The target is mRNA interferase.

Target sequence: MKSADIYWVNLDPTIGDEIKKKRPVVILNEGHQKHLKLAIVVPITSWRSKLEENPFFVTLEPSQANRLTKKSLIDCFQVRAVSHHRFLEKLGQITEKQMDLIKKSLSLILDIDPEDCE

Starting antibody Fv, numbered sequentially along each chain: VH: EVQLVESGGDLVKPGGSLKLSCAASGFTFSDYWMSWVRQTPDKRLEWVATISDDDDKKYYPDTVKGRFTISRDNAKNTLYLQMSSLKSEDTAMYYCTRVPDDDDDDYDLKEYWGQGTSVTVSS VL: NIMMTQSPSSLAVSAGEKVTMNCKSSQSFSNSEDNTNMIAWYQQKPGQSPKLLIYWIDLRLSGVPDRFTGSGSGTDFTLTISSVQTEDLAVYYCHQRDSDNIQTFGGGTKLEIK

Predicted starting complex, target first:
């Protein structure tokens, strides 16, 4: 598994409003540490028109690369670390442009000013 | 279990109107996109309409655009197809379908079809 | 409007034989991973509603036997059954969906077992 891959992941168990179920996720960082089997991911959920302008979400159109069956949203606010054991099956990949949109969304969520990271 | 039950199919004359219904159960209807697909007597499949889960985005092929309207009532778990200006080429079995959803708890991605309701347009 | 043309319209084979069915689109789709036209294959057994077998050209749904294989690019797509079983008696439809959710089915290929 690599950065920008989409995998099916079992996110259960969860508590409260944590995103749950078996669902596709985008891998942001597959984990490079020798003894730590964790990946950083953002989950994919169904598209809703009221969320189209929400900067914490990135819209995905179905494509041959991502193999999604319908228009979808990457829920960047639900970014989390997950065990490699939660991973089920590779579905596809996102583009570099889509990864950049996710990073922009995460910067807003984490209150990171791009000017401060130079 | 997921069930989709179509009704309202009938014999109508050309130029007539008909409203089809599809009762949905066994899933959260308001979370899913829905479609109508028809099968003509010569066994061809034709997509007829698709509707989004919320905010009612609707899609049609040119063959039915302006004559057919897909709608839904999420409080009643019911999908509708309002057909008008019916033609003999609209004679078909009409299926209600649930569009596969990538965020479903079952990652096996299942597409569900009803049993169909028959529409005949004839003089 | 994208047309999907299937060939042959019917064929008959003995159980255990390999079968290949063809589907040709009226418009060439991108050969790159940014292609947005979803190519799918449906199976309809006698007296049943259609069932999705394969989507995004070659991705089998869970529970679909691995003897079913999809392939293709550009305008030309195929469904292959490596060793036909008696339960594979059906009409097979190819299908495409574009980025505006406009969908078209092929005319179907009827598979009969001798």
């Amino acid at each position: 598994m690599k950065s920008a891959d989409i995998y099916w992941v079992n996110l259960d168990p969860t508590i409260g409003d944590e995103i749950k179920k078996k669902r596709p996720v985008v891998i942001l960082n597959e984990g490079h540490q020798k003894h730590l089997k964790l990946a950083i991911v953002v989950p994919i959920t169904s598209w809703r028109s009221k969320l189209e302008e929400n900067p914490f979400f990135v819209t995905l159109e179905p494509s041959q690369a991502n193999r999604l069956t319908k228009k979808s949203l990457i829920d960047c606010f639900q970014v989390r670390a997950v065990s490699h054991h939660r991973f089920l099956e590779k579905l596809g990949q996102i583009t570099e442009k889509q990864m950049d949109l996710i990073k922009k969304s995460l910067s807003l969520i984490l209150d990171i000013d791009p000017e401060d990271c130079e | 279990e997921v069930q989709l039950v179509e009704s309202g199919g009938d014999l109508v004359k050309p130029g007539g109107s008909l409203k089809l219904s599809c009762a949905a159960s066994g899933f959260t209807f308001s979370d899913y996109w829905m479609s109508w697909v028809r099968q003509t007597p010569d066994k061809r499949l034709e997509w007829v309409a698709t509707i989004s889960d919320d905010d009612d985005k609707k899609y049609y092929p040119d063959t039915v655009k302006g004559r057919f309207t897909i709608s839904r009532d999420n409080a009643k778990n019911t999908l509708y197809l309002q057909m008008s200006s019916l033609k003999s080429e609209d004679t078909a079995m009409y299926y209600c379908t649930r569009v596969p959803d990538d965020d479903d708890d079952d990652y096996d991605l299942k597409e569900y079809w009803g049993q169909g309701t028959s529409v005949t347009v004839s003089s | 409007n994208i047309m999907m043309t299937q060939s042959p319209s019917s064929l008959a084979v003995s159980a255990g034989e390999k079968v290949t069915m063809n589907c040709k689109s009226s418009q060439s789709f991108s050969n790159s991973e940014d292609n947005t036209n979803m190519i799918a294959w449906y199976q309809q057994k006698p007296g049943q509603s259609p069932k999705l077998l394969i989507y995004w050209i070659d991705l089998r749904l869970s529970g679909v036997p691995d003897r079913f294989t999809g392939s293709g690019s550009g305008t030309d797509f195929t469904l292959t059954i490596s060793s036909v079983q008696t339960e594979d008696l059906a009409v097979y439809y190819c299908h495409q969906r574009d980025s505006d959710n406009i969908q078209t089915f092929g005319g179907g290929t009827k598979l009969e077992i001798k």

All structures and binding outcomes here are computed predictions, not assay results.

Would VL p.Glu33Trp bind the target better or worse than the starting design?

Prediction: Far worse. In CDR-L1, Glu33 rests against target Ala65, their backbones hydrogen-bonded. The mutant cannot be placed reliably on the target; tryptophan may be too bulky for this close approach.

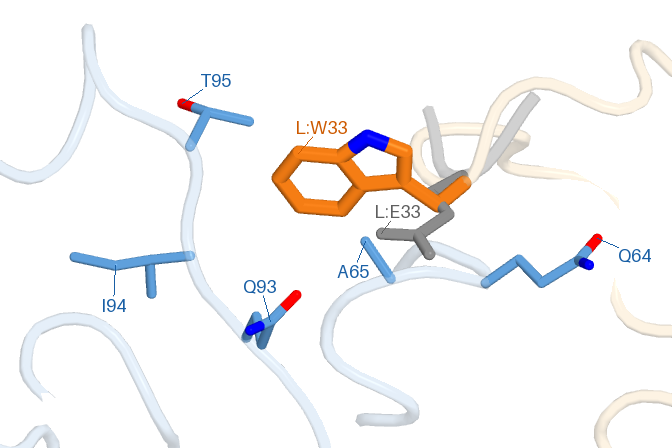
VL p.Glu33Trp near target Gln64 and Ala65, with the old side chain gray, the new one orange and target residues blue. These views use one predicted model apiece and draw its polar contacts as dashes; the text goes by what most predictions agree on, which may be fewer bonds.

Does VL p.Trp56Asp enhance binding?

Prediction: No, it greatly reduces binding. Trp56 in CDR-L2 lies across target Pro62, Ser63, Gln64 and Arg67 and hydrogen-bonds to the backbone of target Leu68. No dependable binding mode emerges with aspartate, which probably cannot replace the ring's broad surface.

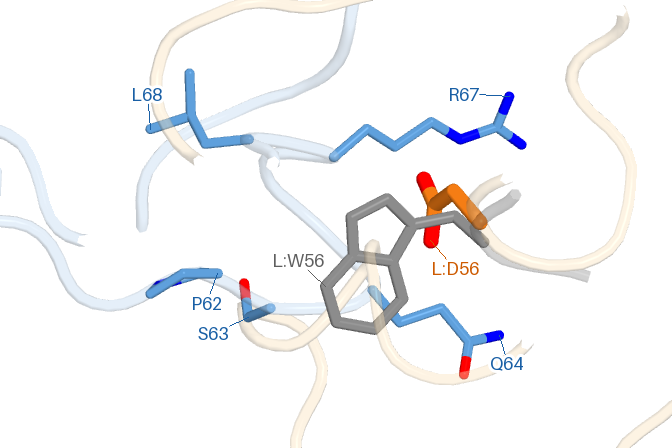
VL p.Trp56Asp laid onto the earlier pose, with target Pro62, Ser63, Gln64, Arg67 and Leu68.

Is the effect of VH p.Pro100Thr + VL p.Tyr55Trp on affinity positive, negative, or null?

Prediction: Strongly negative. VH Pro100 grazes target Thr69, while the framework residue VL Tyr55 presses against it. The mutant's placement is uncertain. A larger ring might crowd this spot, but either mutation could be responsible.

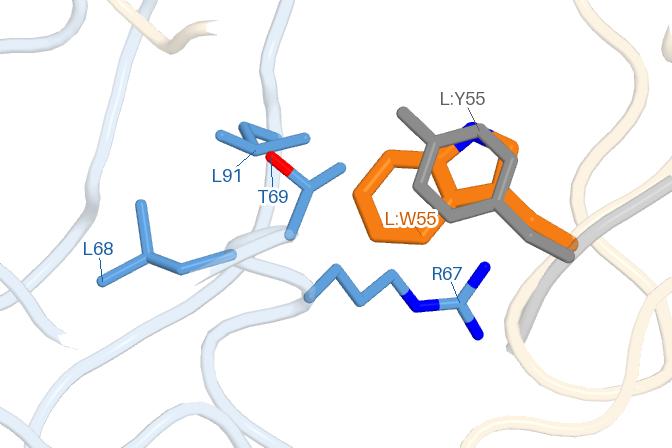
VL p.Tyr55Trp with target Arg67, Leu68, Thr69 and Leu91.

Would VH p.Asp55His + VL p.Leu59Glu bind better or worse than the starting design?

Prediction: Far worse. VH Asp55 has no lasting target contact, whereas VL Leu59 leans on target Arg67. The mutant yields no trustworthy pose. Losing leucine's nonpolar contact is a plausible cause, though neither mutation is tested alone.

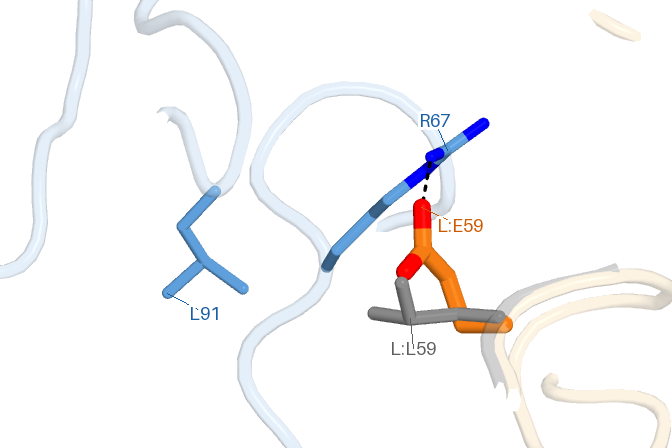
VL p.Leu59Glu with target Arg67 and Leu91.

Does VL p.Leu59Ile enhance binding?

Prediction: No, binding is essentially unaltered. Isoleucine meets target Arg67 as leucine does, suggesting that either nonpolar shape serves. The starting design remains the best so far.

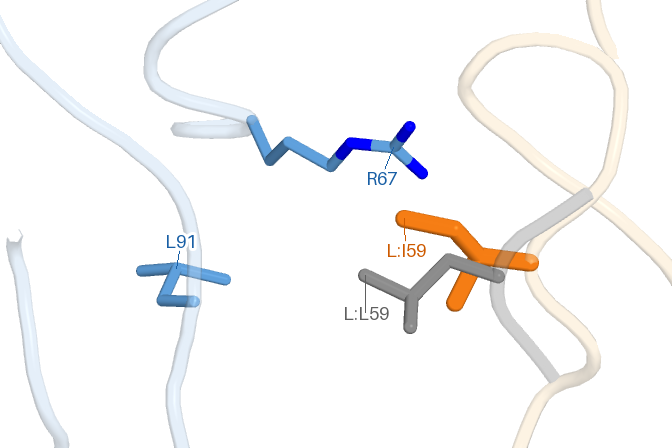
VL p.Leu59Ile with target Arg67 and Leu91.

Is the effect of VH p.Pro100Tyr + VL p.Asp58Glu on affinity positive, negative, or null?

Prediction: Roughly null. Tyrosine makes fuller contact with target Thr69, and glutamate preserves the salt bridge to target Arg67. VL Asp34 gains hydrogen bonds to target Ser63 and Ala65, while VL Glu33 loses its backbone bond to the latter. These changes may cancel out, and neither mutation is kept.

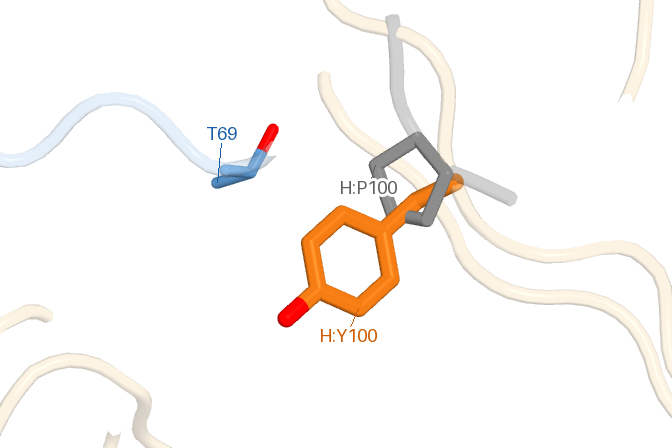
VH p.Pro100Tyr with target Thr69.

Would VH p.Asp102Trp + VL p.Asn101Tyr bind better or worse than the best design so far?

Prediction: Better. In CDR-H3, Asp102 only skims the surface, but tryptophan settles against target Trp8 and Leu68, a nonpolar patch suited to its ring. In CDR-L3, Asn101 has no stable partner, but the longer tyrosine hydrogen-bonds to target Glu61 and the backbone of target Lys71. VL Asp58 loses its salt bridge to target Arg67. Either mutation may drive the gain, and both are carried forward.

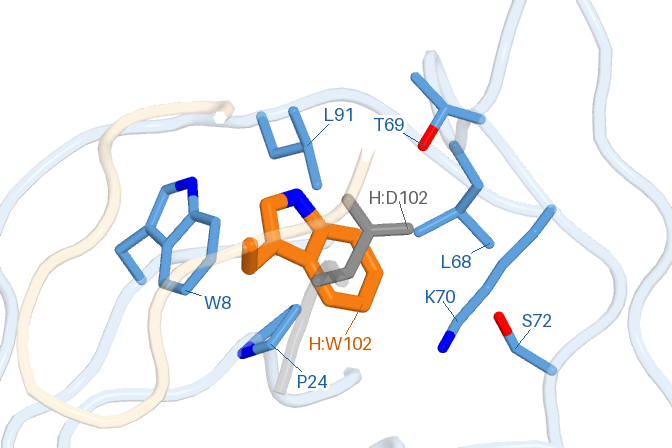
VH p.Asp102Trp with target Trp8, Pro24, Leu68, Thr69 and Leu91.

Does VH p.Asp53Leu enhance binding?

Prediction: No, it reduces binding. Asp53 in CDR-H2 forms a salt bridge with target Arg48. Leucine still touches that arginine but cannot pair with its charge, which likely explains the decline. VH Leu109 also loses contact with target Thr69.

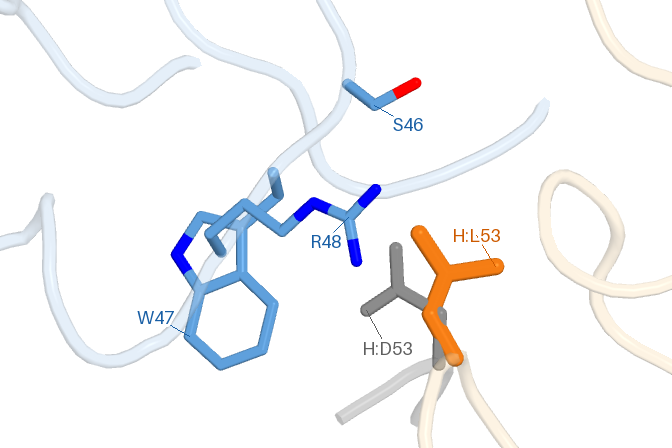
VH p.Asp53Leu with target Ser46, Trp47 and Arg48.

Is the effect of VH p.Pro100Ala + VL p.Glu33Pro on affinity positive, negative, or null?

Prediction: Positive. VH Ala100 retains the backbone hydrogen bond to target Thr69. VL Pro33 stays against target Ala65, though without the backbone bond in this model. VH Asp31 loses its salt bridge to target Arg48, and VH Asp54 its hydrogen bond to target Ser49. The contacts do not explain the gain; altered loop flexibility might. Both mutations are kept.

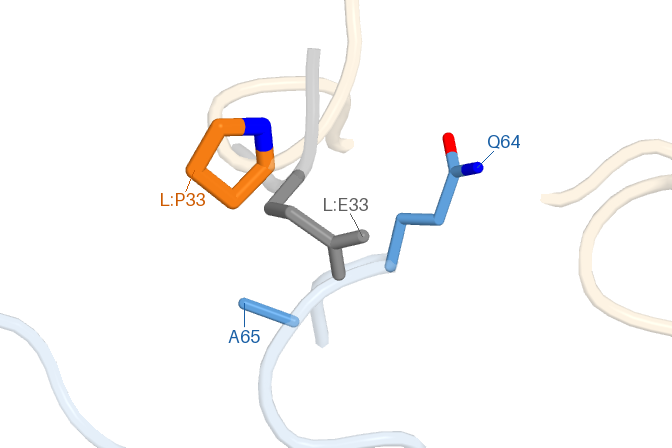
VL p.Glu33Pro with target Gln64 and Ala65.

Would VH p.Trp102Pro + VL p.Thr36Ser bind better or worse than the best design so far?

Prediction: Far worse. VH Trp102 covers target Trp8, Leu68 and Leu91, whereas proline meets target Pro24 and Lys70. The binder shifts, parting VH Trp33 from target Lys71 and VH Lys57 from target Trp47. VL position 36 makes only glancing contact either way, so losing tryptophan is the likelier, though unproven, cause.

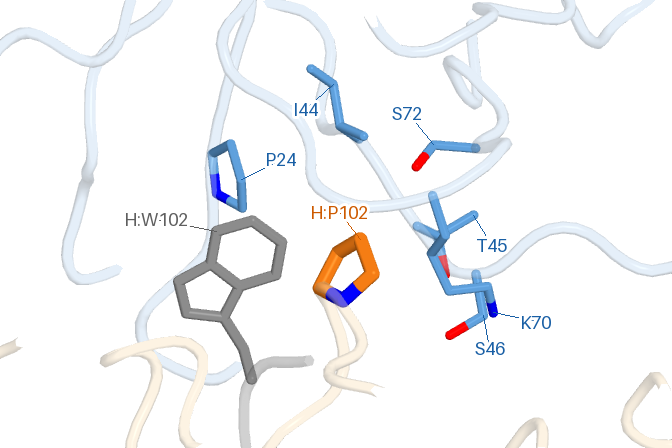
VH p.Trp102Pro, with the old binder laid onto the new pose, near target Pro24, Ile44 and Lys70.

Does VH p.Trp33Phe + VH p.Tyr107Asn enhance binding?

Prediction: No, it reduces binding. In CDR-H1, Trp33 spans target Lys70 and Lys71, while phenylalanine reaches only Lys70. Replacing VH Tyr107 with asparagine keeps contact with target Trp8 and adds a hydrogen bond to target Glu89, but gives up target Leu88. The salt bridge from VH Asp53 to target Arg48 also disappears. Either smaller side chain may cover too little surface.

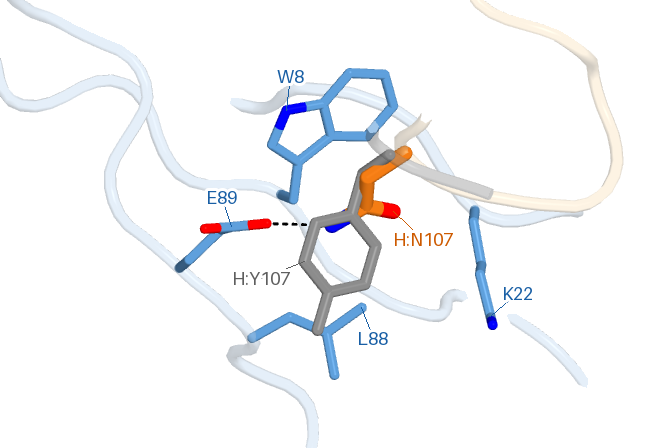
VH p.Tyr107Asn with target Trp8, Lys22, Leu88 and Glu89.

Is the effect of VH p.Lys57Leu on affinity positive, negative, or null?

Prediction: Positive. Both side chains lie against target Trp47, but leucine plausibly suits the ring better and removes a positive charge near target Arg48 and Lys71. VH Asp56 gains a hydrogen bond to the backbone of target Ser49, while VH Asp31 loses its backbone bond to target Lys70. The mutation is carried forward.

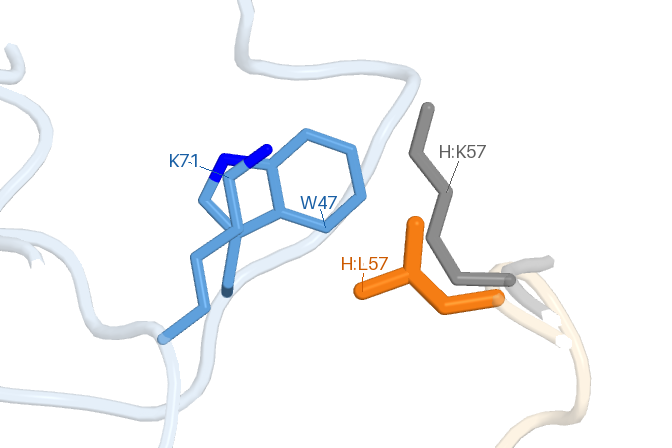
VH p.Lys57Leu with target Trp47 and Lys71.

Would VL p.Ser32Arg + VL p.Leu59Lys bind better or worse than the best design so far?

Prediction: Far worse. VL position 32 only brushes target Gln64, before and after. VL Lys59 maintains contact with target Arg67 but brings like charges together, and VL Pro33 loses touch with target Ala65. Repulsion is plausible, although the mutations' effects cannot be separated.

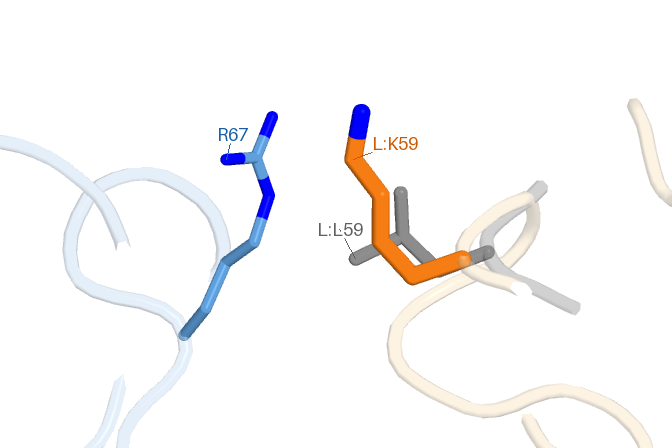
VL p.Leu59Lys with target Arg67.

Does VH p.Trp33Tyr + VH p.Leu109Tyr enhance binding?

Prediction: No, it sharply reduces binding. VH Tyr33 scarcely reaches target Lys70 and lacks tryptophan's contact with target Lys71. VH Tyr109 keeps leucine's contact with target Thr69 and extends to target Trp8 and Leu91, but VL Tyr101 loses its hydrogen bond to target Glu61. The added surface apparently fails to offset these losses.

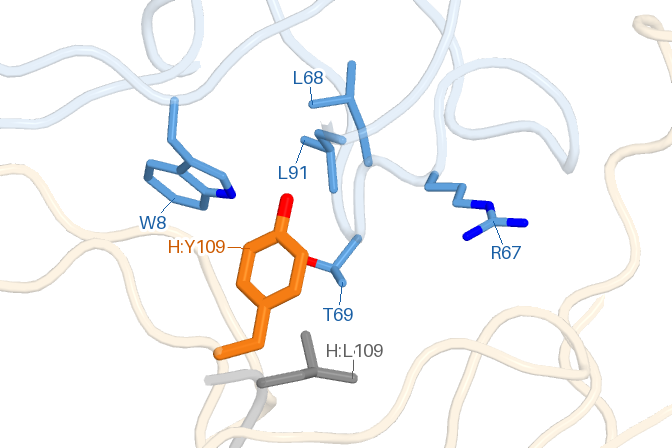
VH p.Leu109Tyr with target Trp8, Thr69 and Leu91.

The best design overall carries VH p.Lys57Leu + VH p.Pro100Ala + VH p.Asp102Trp + VL p.Glu33Pro + VL p.Asn101Tyr. It is predicted to bind far better than the start, and its confidently modelled interface includes the backbone bond between VL Pro33 and target Ala65.

Final sequence: VH: EVQLVESGGDLVKPGGSLKLSCAASGFTFSDYWMSWVRQTPDKRLEWVATISDDDDLKYYPDTVKGRFTISRDNAKNTLYLQMSSLKSEDTAMYYCTRVADWDDDDYDLKEYWGQGTSVTVSS VL: NIMMTQSPSSLAVSAGEKVTMNCKSSQSFSNSPDNTNMIAWYQQKPGQSPKLLIYWIDLRLSGVPDRFTGSGSGTDFTLTISSVQTEDLAVYYCHQRDSDYIQTFGGGTKLEIK

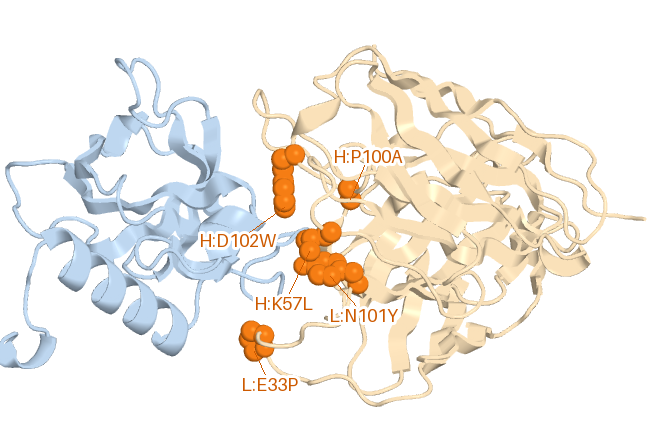
The final complex, with the target pale blue, the binder pale orange and side chains that differ from the start as orange spheres.

Against this target, the predictions favor broad aromatic contacts: VH Trp102 and Tyr107 around target Trp8, Leu88 and Leu91, VH Trp33 across target Lys70 and Lys71, and VL Trp56 along the target loop from Pro62 to Leu68. VL Tyr101 supplies hydrogen bonds to target Glu61 and Lys71, while VL Tyr55 and VH Leu109 meet target Thr69. Aliphatic side chains suit VH 57 beside target Trp47 and VL 59 beside target Arg67. Acidic VH residues complement the target's positive charges: Asp53 and Asp54 with Arg48, Asp101 with Lys70, and Asp104 with Lys21. VH Ala100 and VL Pro33 are favored as a pair.

The predictions argue against tryptophan at VL 33, aspartate at VL 56 and leucine in place of the acid at VH 53. With less certainty, because the mutations come in pairs, they also discourage either charge at VL 59, a larger ring at VL 55, and smaller replacements for VH Trp33 or Trp102.